# A nanobody against the chaperone SycN

The surface covered by this nanobody lay on SycN, a type III secretion chaperone from Pseudomonas. It spanned several β-strands, their nearby loops and a helix, and mixed hydrophobic side chains with polar and charged ones. Structures and binding outcomes alike were predictions from modelled interfaces, not measurements.

Target sequence: MRWVDEALVQFCQSQGVSVSAPVADLIQLEFQAWTLHLERHARSLTLWVALELPWHMHYQALNRALALTYSRTGPGLPLRCGWVRDNGLLLFITLGERRVTVPVLEEARRTLSRAREAVLAP

Starting nanobody sequence: QVQLQESGGGLVQAGGSLRLSCKASGITLSDYMTTWYRQAPGKERELVALILDDGTTKTVDSVKGRFTISRDNVQNTVYLEMNNLKPEDTAVYYCNANVFPPFLDYWGQGTQVTVSS

In silico complex, binder last:
Amino acid sequence: MRWVDEALVQFCQSQGVSVSAPVADLIQLEFQAWTLHLERHARSLTLWVALELPWHMHYQALNRALALTYSRTGPGLPLRCGWVRDNGLLLFITLGERRVTVPVLEEARRTLSRAREAVLAP
Amino acid sequence: QVQLQESGGGLVQAGGSLRLSCKASGITLSDYMTTWYRQAPGKERELVALILDDGTTKTVDSVKGRFTISRDNVQNTVYLEMNNLKPEDTAVYYCNANVFPPFLDYWGQGTQVTVSS
Repeated sequence: MRWVDEALVQFCQSQGVSVSAPVADLIQLEFQAWTLHLERHARSLTLWVALELPWHMHYQALNRALALTYSRTGPGLPLRCGWVRDNGLLLFITLGERRVTVPVLEEARRTLSRAREAVLAP
Repeated sequence: QVQLQESGGGLVQAGGSLRLSCKASGITLSDYMTTWYRQAPGKERELVALILDDGTTKTVDSVKGRFTISRDNVQNTVYLEMNNLKPEDTAVYYCNANVFPPFLDYWGQGTQVTVSS
């Protein structure tokens, strides 16, 4: 969809990254401590971050991640846990195409950043 | 064609038990994270339990000790055993399977569980 491309281009520009339409199905934005993935599908966009953890920390990370996705006491984006094949946990938010706007993309980025920090906290 | 089919729901009195099944075709559930969600009328869908590809399980605190998730790899089916059911467990229960990469996210159609007081 043309408006999804426009939102993605503007969002990436706000993060210092130039992309052109038609936008690729996978965009990776590198931040200092993590990579935000934006993965486009036919009628949706999934934003996700992998939790690169040693095996022995996966159970603790899973507990913390589930606590974040379980506690739904306010307005927020639908944060979910996912699984990288043979690799471990990730956090993700899937947006229907009609919700893909720059403000929603920025809120999704902030939500994933905060959630990642909470899961990885000492 | 990928399909997740839930079954085993129904009407049960408080304190009773049910076992839900999620049978998959078109994918092998032992390659996915399989999750049971539920949605009560007027509420948002909430996670209940999950099982990872290696068999690790997790349940949320509100059902801990009452619900058990498991997987039968031969039947390609994930189960939710629900014991000591309470009226607040009344909901439509959905099966979900997800894995990355690429992002694959499959949902069943749901099965109704109704717990009468």

Residues are numbered sequentially along each chain, not by an antibody scheme. At the start, the binder's CDR3 loop lay across the strands, CDR1 met them around target Trp83, and CDR2 and nearby framework residues reached the helix. Each variant was made from, and compared with, the best design so far, called the parent sequence.

## CDR3 along the target's strands

Given N98D and D105E in CDR3, the first variant was expected to fall short of the parent sequence in binding. Binder Asn98 had hydrogen-bonded to the backbone of target Cys81 and Trp83, whereas aspartate formed a salt bridge with target Arg80. Glu105 kept the bridge that Asp105 had made to Arg80 and also reached target Arg72. Extra charge pairs thus did not guarantee a gain, though neither edit could be blamed alone.

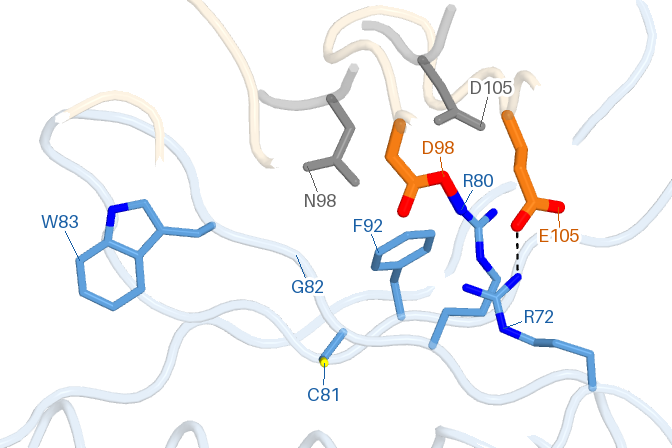
N98D and D105E near target Arg72, Arg80 and Trp83, with old side chains gray, new ones orange and target residues blue. Each close-up shows one of several predicted models, with close polar atoms joined by dashes; the description keeps to bonds found in a majority of the models.

The V99P variant was predicted to bind more weakly than the parent sequence. In CDR3, valine had rested against target Arg85, but proline found no stable contact. The pose shifted, and the binder lost hydrogen bonds to target Cys81 and Tyr70. Proline's constrained backbone may have suited this stretch of the loop poorly.

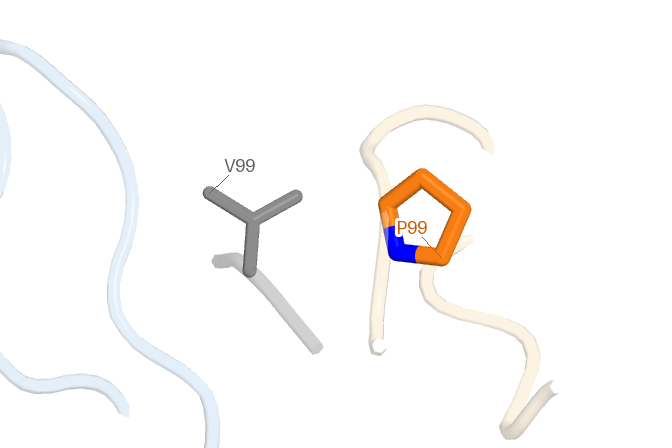
V99P, with the old binder laid onto the new pose.

## CDR2 at the helix

After K58V in CDR2, the modelled binder held the target about as tightly as the parent sequence did. Lysine had lain against Leu62 and Leu66 of the target helix and hydrogen-bonded to its Asn63. Valine touched all of these without the hydrogen bond, suggesting that nonpolar contact could serve here. The edit was not kept.

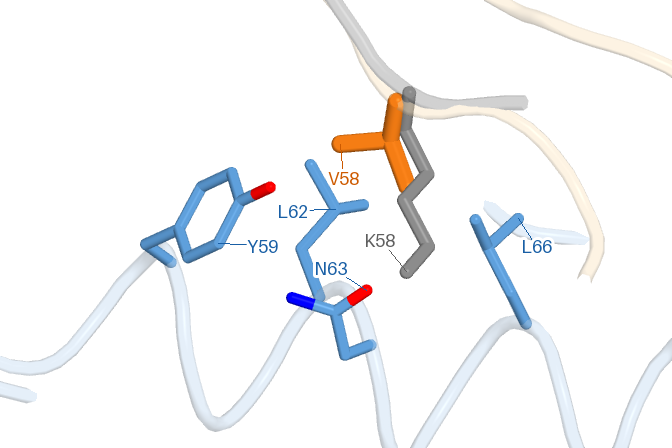
K58V beside target Tyr59, Leu62, Asn63 and Leu66.

## Around target Arg80 and Trp83

Carrying D105T, the variant was predicted to be a far weaker binder than the parent sequence. This CDR3 aspartate had paired with target Arg80, and with threonine the complex could not be modelled reliably. A short, neutral side chain cannot form a salt bridge, so the lost charge pair was the likely cause.

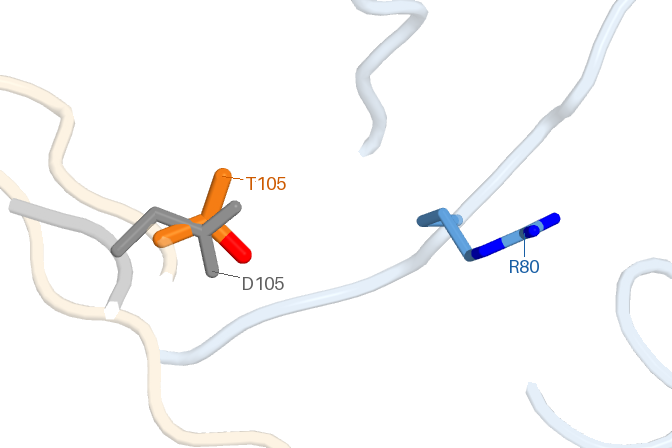
D105T beside target Arg80.

With L52R and T57L in CDR2, the complex was predicted to form far less readily than with the parent sequence. Binder Leu52 had lain against target Trp83, while Thr57 had no lasting contact. No dependable binding arrangement emerged. A long, charged arginine may have fitted poorly in leucine's nonpolar setting, but the pair did not isolate that effect.

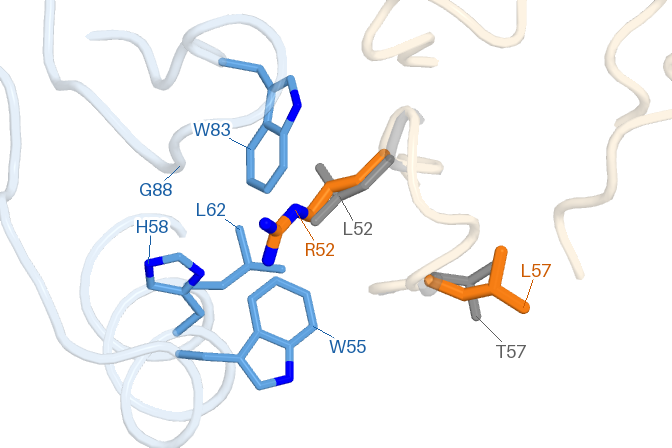
L52R and T57L near target Trp55, Leu62 and Trp83, with the variant laid onto the earlier design's pose.

Between the parent sequence and the D54E variant, the predictions favored neither. The CDR2 aspartate had only grazed target Trp55, and the longer glutamate made no steady contact. A hydrogen bond from binder Ser62 to target Tyr70 also disappeared at no evident cost. Position 54 appeared peripheral, and aspartate stayed.

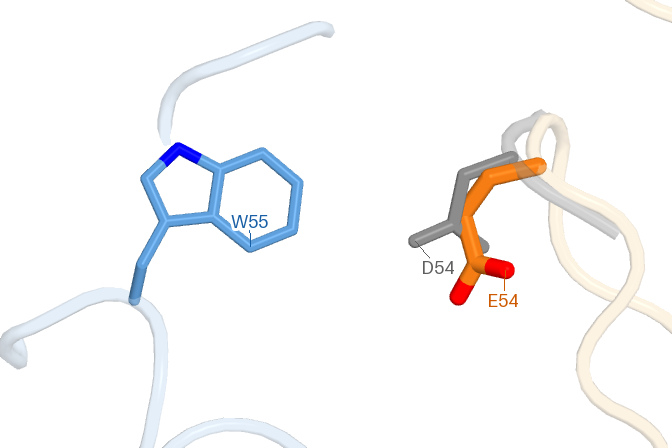
D54E beside target Trp55.

Given M33Y and D105W, the variant was expected to fall far short of the parent sequence. Met33 in CDR1 had covered target Cys81, Gly82 and Trp83, and Asp105 had paired with target Arg80. The variant could not be placed with confidence. Losing the acid might have sufficed, as with D105T, so the effect of a rigid tyrosine in place of flexible methionine remained unknown.

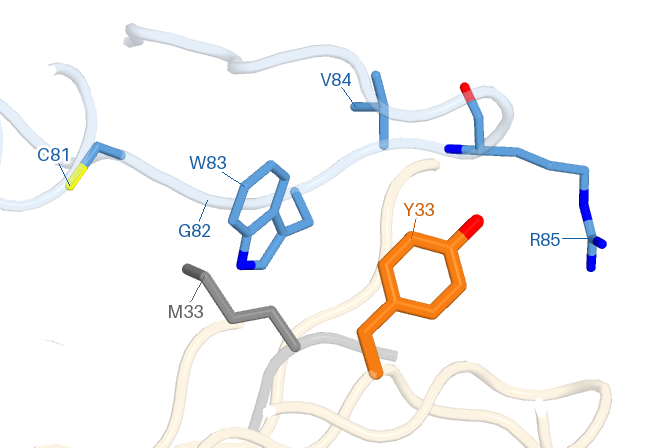
M33Y beside the target segment from Cys81 to Arg85.

The variant with F100T and D105N in CDR3 was predicted to bind far more weakly than the parent sequence. Binder Phe100 had nestled among target Thr46, Trp48, Val84, Leu90 and Phe92, with its backbone hydrogen-bonded to that of Trp83 and Arg85. Threonine offered much less nonpolar surface, and asparagine removed the charge facing target Arg80. The pose became uncertain, and either edit could have been responsible.

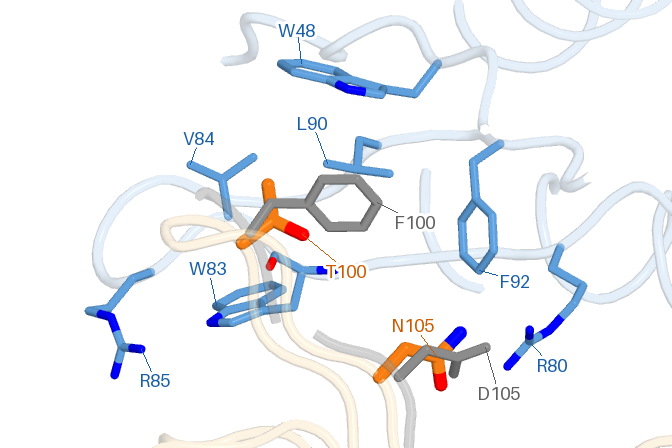
F100T and D105N near target Trp48, Arg80, Val84 and Phe92, with the variant laid onto the earlier design's pose.

After D105N alone, the binder was expected to hold the target far more loosely than the parent sequence did, again without a reliable pose. Asparagine is nearly the same shape as aspartate but neutral, which pointed to the charge opposite target Arg80 as the essential feature. Because this edit was damaging by itself, the preceding variant said little about F100T.

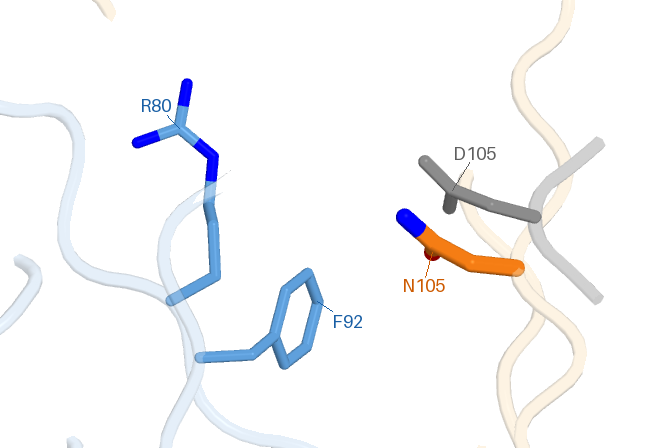
D105N beside target Arg80 and Phe92.

## The flanks of CDR2 and CDR3

Carrying T57V, the variant was predicted to bind no differently from the parent sequence, and the edit was not retained. Neither threonine nor the similarly sized valine engaged the target from this CDR2 position, so the hydroxyl apparently contributed little. This also made L52R the likelier culprit in the earlier pair, although leucine at 57 was never tested alone.

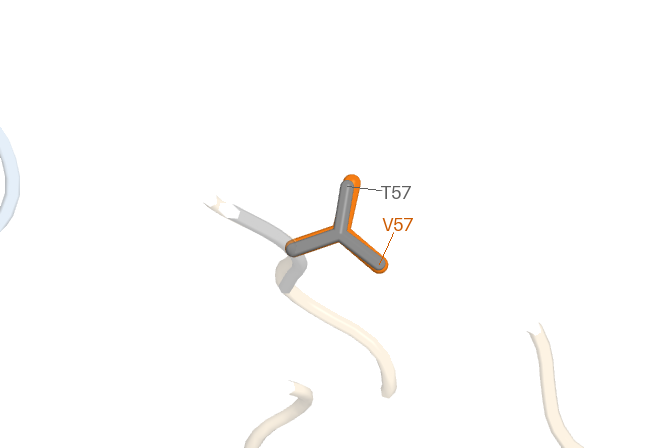
T57V, with no target residue close enough to be drawn.

With V99L, the modelled complex formed about as readily as that of the parent sequence. Leucine leaned on target Arg85 just as valine had, and its added bulk found no new partner. This CDR3 position seemed to accept either aliphatic side chain, unlike proline, and valine was kept.

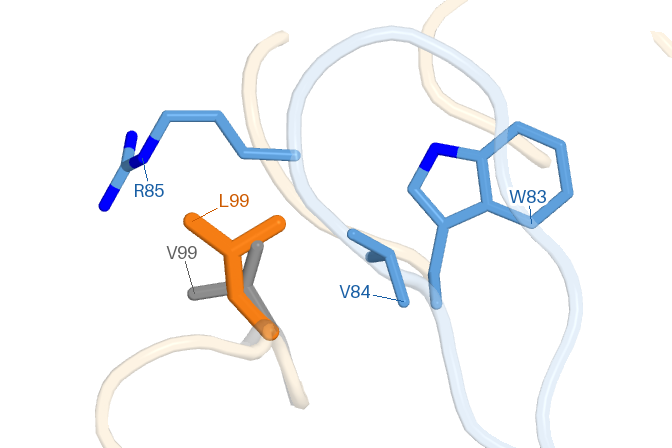
V99L beside target Trp83, Val84 and Arg85.

Of the parent sequence and the P101S variant, the better predicted binder was the parent. The CDR3 proline had only brushed target Val84, and serine made similarly slight contact with target His41. Elsewhere contacts were traded, with binder Met33 leaving target Cys81 and Gly82. The local contacts did not explain the decline, though proline may have helped hold the loop's shape.

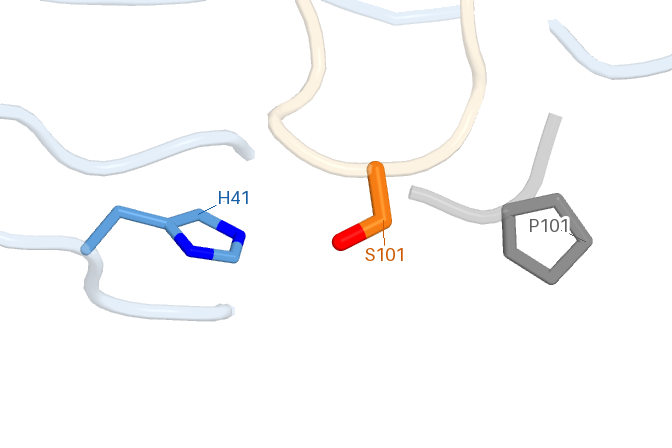
P101S near target His41, with the old binder laid onto the new pose.

## CDR3 near target Gly82

Given N98S, the variant was expected to roughly equal the parent sequence. Serine gave up asparagine's hydrogen bonds to the backbone of target Cys81 and Trp83, and scarcely reached target Arg80. The edit was not kept, but it suggested that those bonds brought little net benefit, and that their loss alone had not caused the first variant's decline.

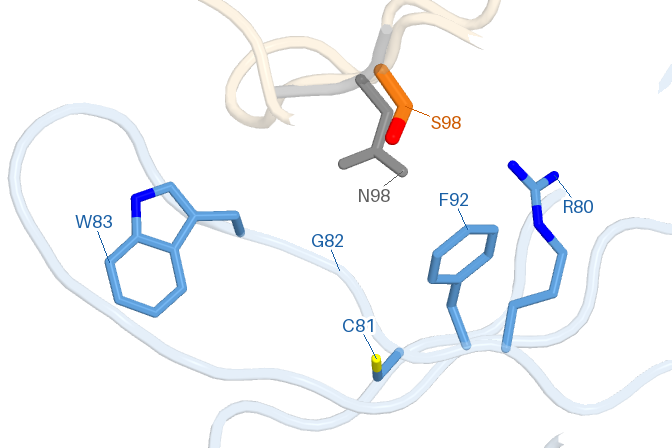
N98S near target Arg80, Cys81, Gly82, Trp83 and Phe92.

The N98L variant was predicted to bind more tightly than the parent sequence, and it became the new parent. Leucine replaced the same hydrogen bonds with packing against target Gly82 and Phe92. Glycine leaves room on a strand's surface, and a hydrophobic side chain plausibly filled it better than asparagine, aspartate or serine. Binder Asp53 also exchanged a hydrogen bond to target Trp83 for a salt bridge with target Arg85.

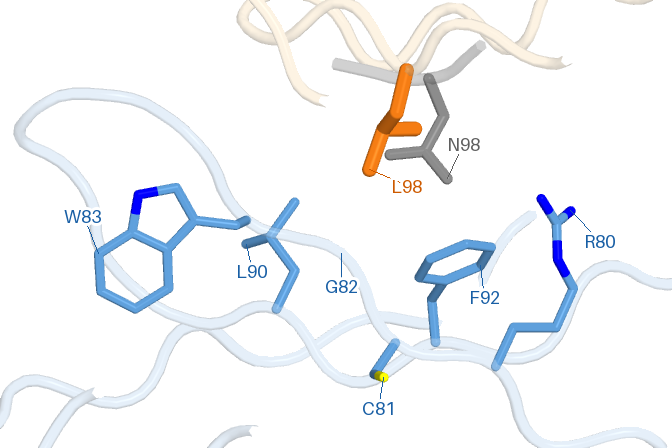
N98L near target Gly82, Trp83, Leu90 and Phe92.

## The helix face and the far side of the strands

After T56F in CDR2, the binder was expected to grip the target more tightly than the parent sequence, which now carried Leu98. Threonine had touched and hydrogen-bonded to Tyr59 on the target helix. Phenylalanine lost that bond but lay against both Tyr59 and Leu62, and binder Leu52 also came to meet Tyr59. Broader hydrophobic coverage probably outweighed the polar contact, and the edit was carried forward.

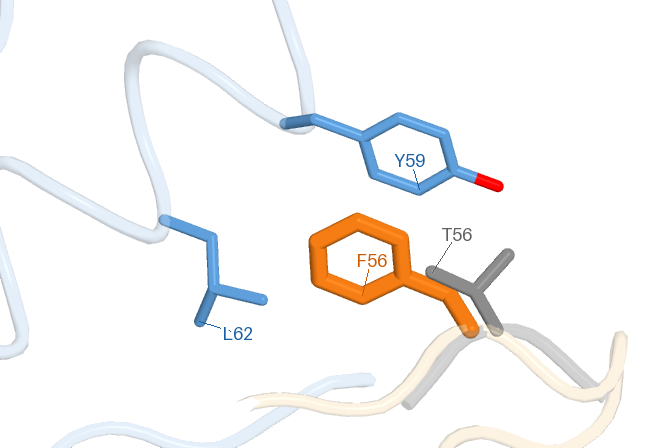
T56F beside target Tyr59 and Leu62.

Carrying L50Y and F103P, the variant was predicted to be a far stronger binder than the parent sequence, and both edits were kept. In CDR2, Leu50 had touched target Leu66; tyrosine also covered Leu62 and hydrogen-bonded to Asn63, which lost its bond to binder Lys58. A ring bearing a hydroxyl seemed well matched to this partly polar helix face. In CDR3, proline preserved phenylalanine's packing on target Thr46, Trp48, Leu90 and Phe92 but lost its backbone hydrogen bonds to Glu39 and His41. It may have stiffened the loop usefully, though the credit could not be divided between the edits.

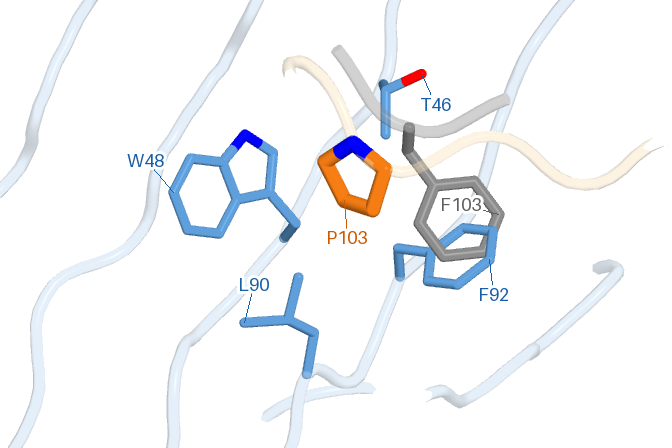
F103P near target Thr46, Trp48, Leu90 and Phe92, with the old binder laid onto the new pose.

With L52T and L104W, the complex was predicted to form far less readily than with the new parent sequence. Binder Leu52 had spanned target Tyr59, Leu62 and Trp83, whereas the smaller threonine reached only Trp83. In CDR3, Leu104 had touched target His41 and Thr94; tryptophan kept Thr94 but traded His41 for Ser44. Thinner packing at 52, excess bulk at 104 or both could have been responsible.

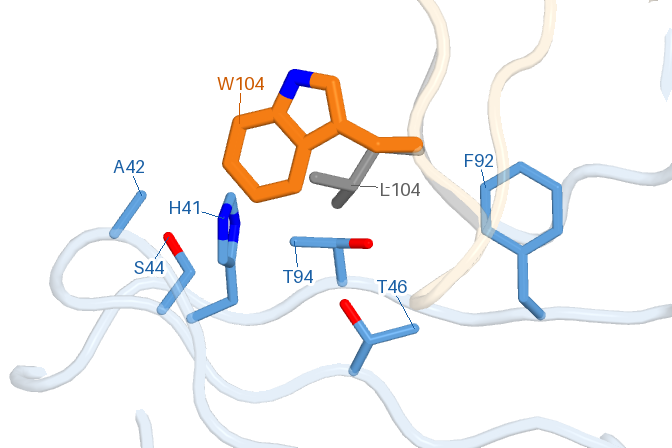
L104W near target His41, Ser44 and Thr94.

Of the parent sequence and the P102T variant, the parent was by far the better predicted binder. The CDR3 proline had sat against target Glu39, His41 and Thr46. Threonine gained a hydrogen bond to Glu39 but lost Thr46, while binder Leu98 drew away from target Trp83 and binder Phe100 from target Asn87. A more flexible loop may have cost more than the new bond supplied.

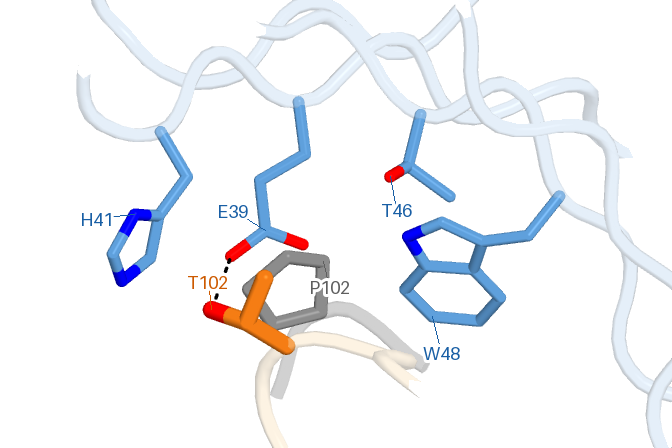
P102T near target Glu39, His41, Thr46 and Trp48.

## What the SycN surface favored

The best design overall carried L50Y, T56F, N98L and F103P. It had a confidently modelled interface and was predicted to bind far better than the starting nanobody.

Final nanobody sequence: QVQLQESGGGLVQAGGSLRLSCKASGITLSDYMTTWYRQAPGKERELVAYILDDGFTKTVDSVKGRFTISRDNVQNTVYLEMNNLKPEDTAVYYCNALVFPPPLDYWGQGTQVTVSS

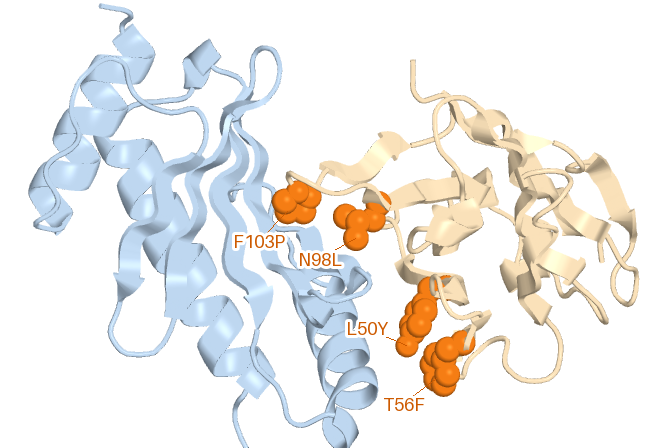
The final complex, with the target pale blue, the binder pale orange and side chains that differ from the start as orange spheres.

The predictions favored an acidic residue at binder position 105, opposite target Arg80; every variant with a neutral residue there lacked a reliable pose. Across the strands they favored hydrophobic Leu98 over target Gly82 and Phe92, with prolines at 101 and 102. Binder Phe100 and Pro103 covered the patch around target Trp48 and Leu90, although neither was tested alone.

On the helix, the predictions favored an aromatic residue at binder position 56, against target Tyr59. The best design also placed Tyr50 against target Leu62, Asn63 and Leu66, while Met33 and Leu52 linked the helix to target Trp83. Conservative edits at binder positions 54 and 57, and valine at 58, made little difference.

The predictions argued against neutralizing position 105, putting proline at 99, or replacing the prolines at 101 and 102 with small polar residues. Less certainly, they discouraged a charged or polar residue at 52 and a bulky one at 104. Beyond the salt bridge to target Arg80, they generally favored close nonpolar packing over additional polar bonds.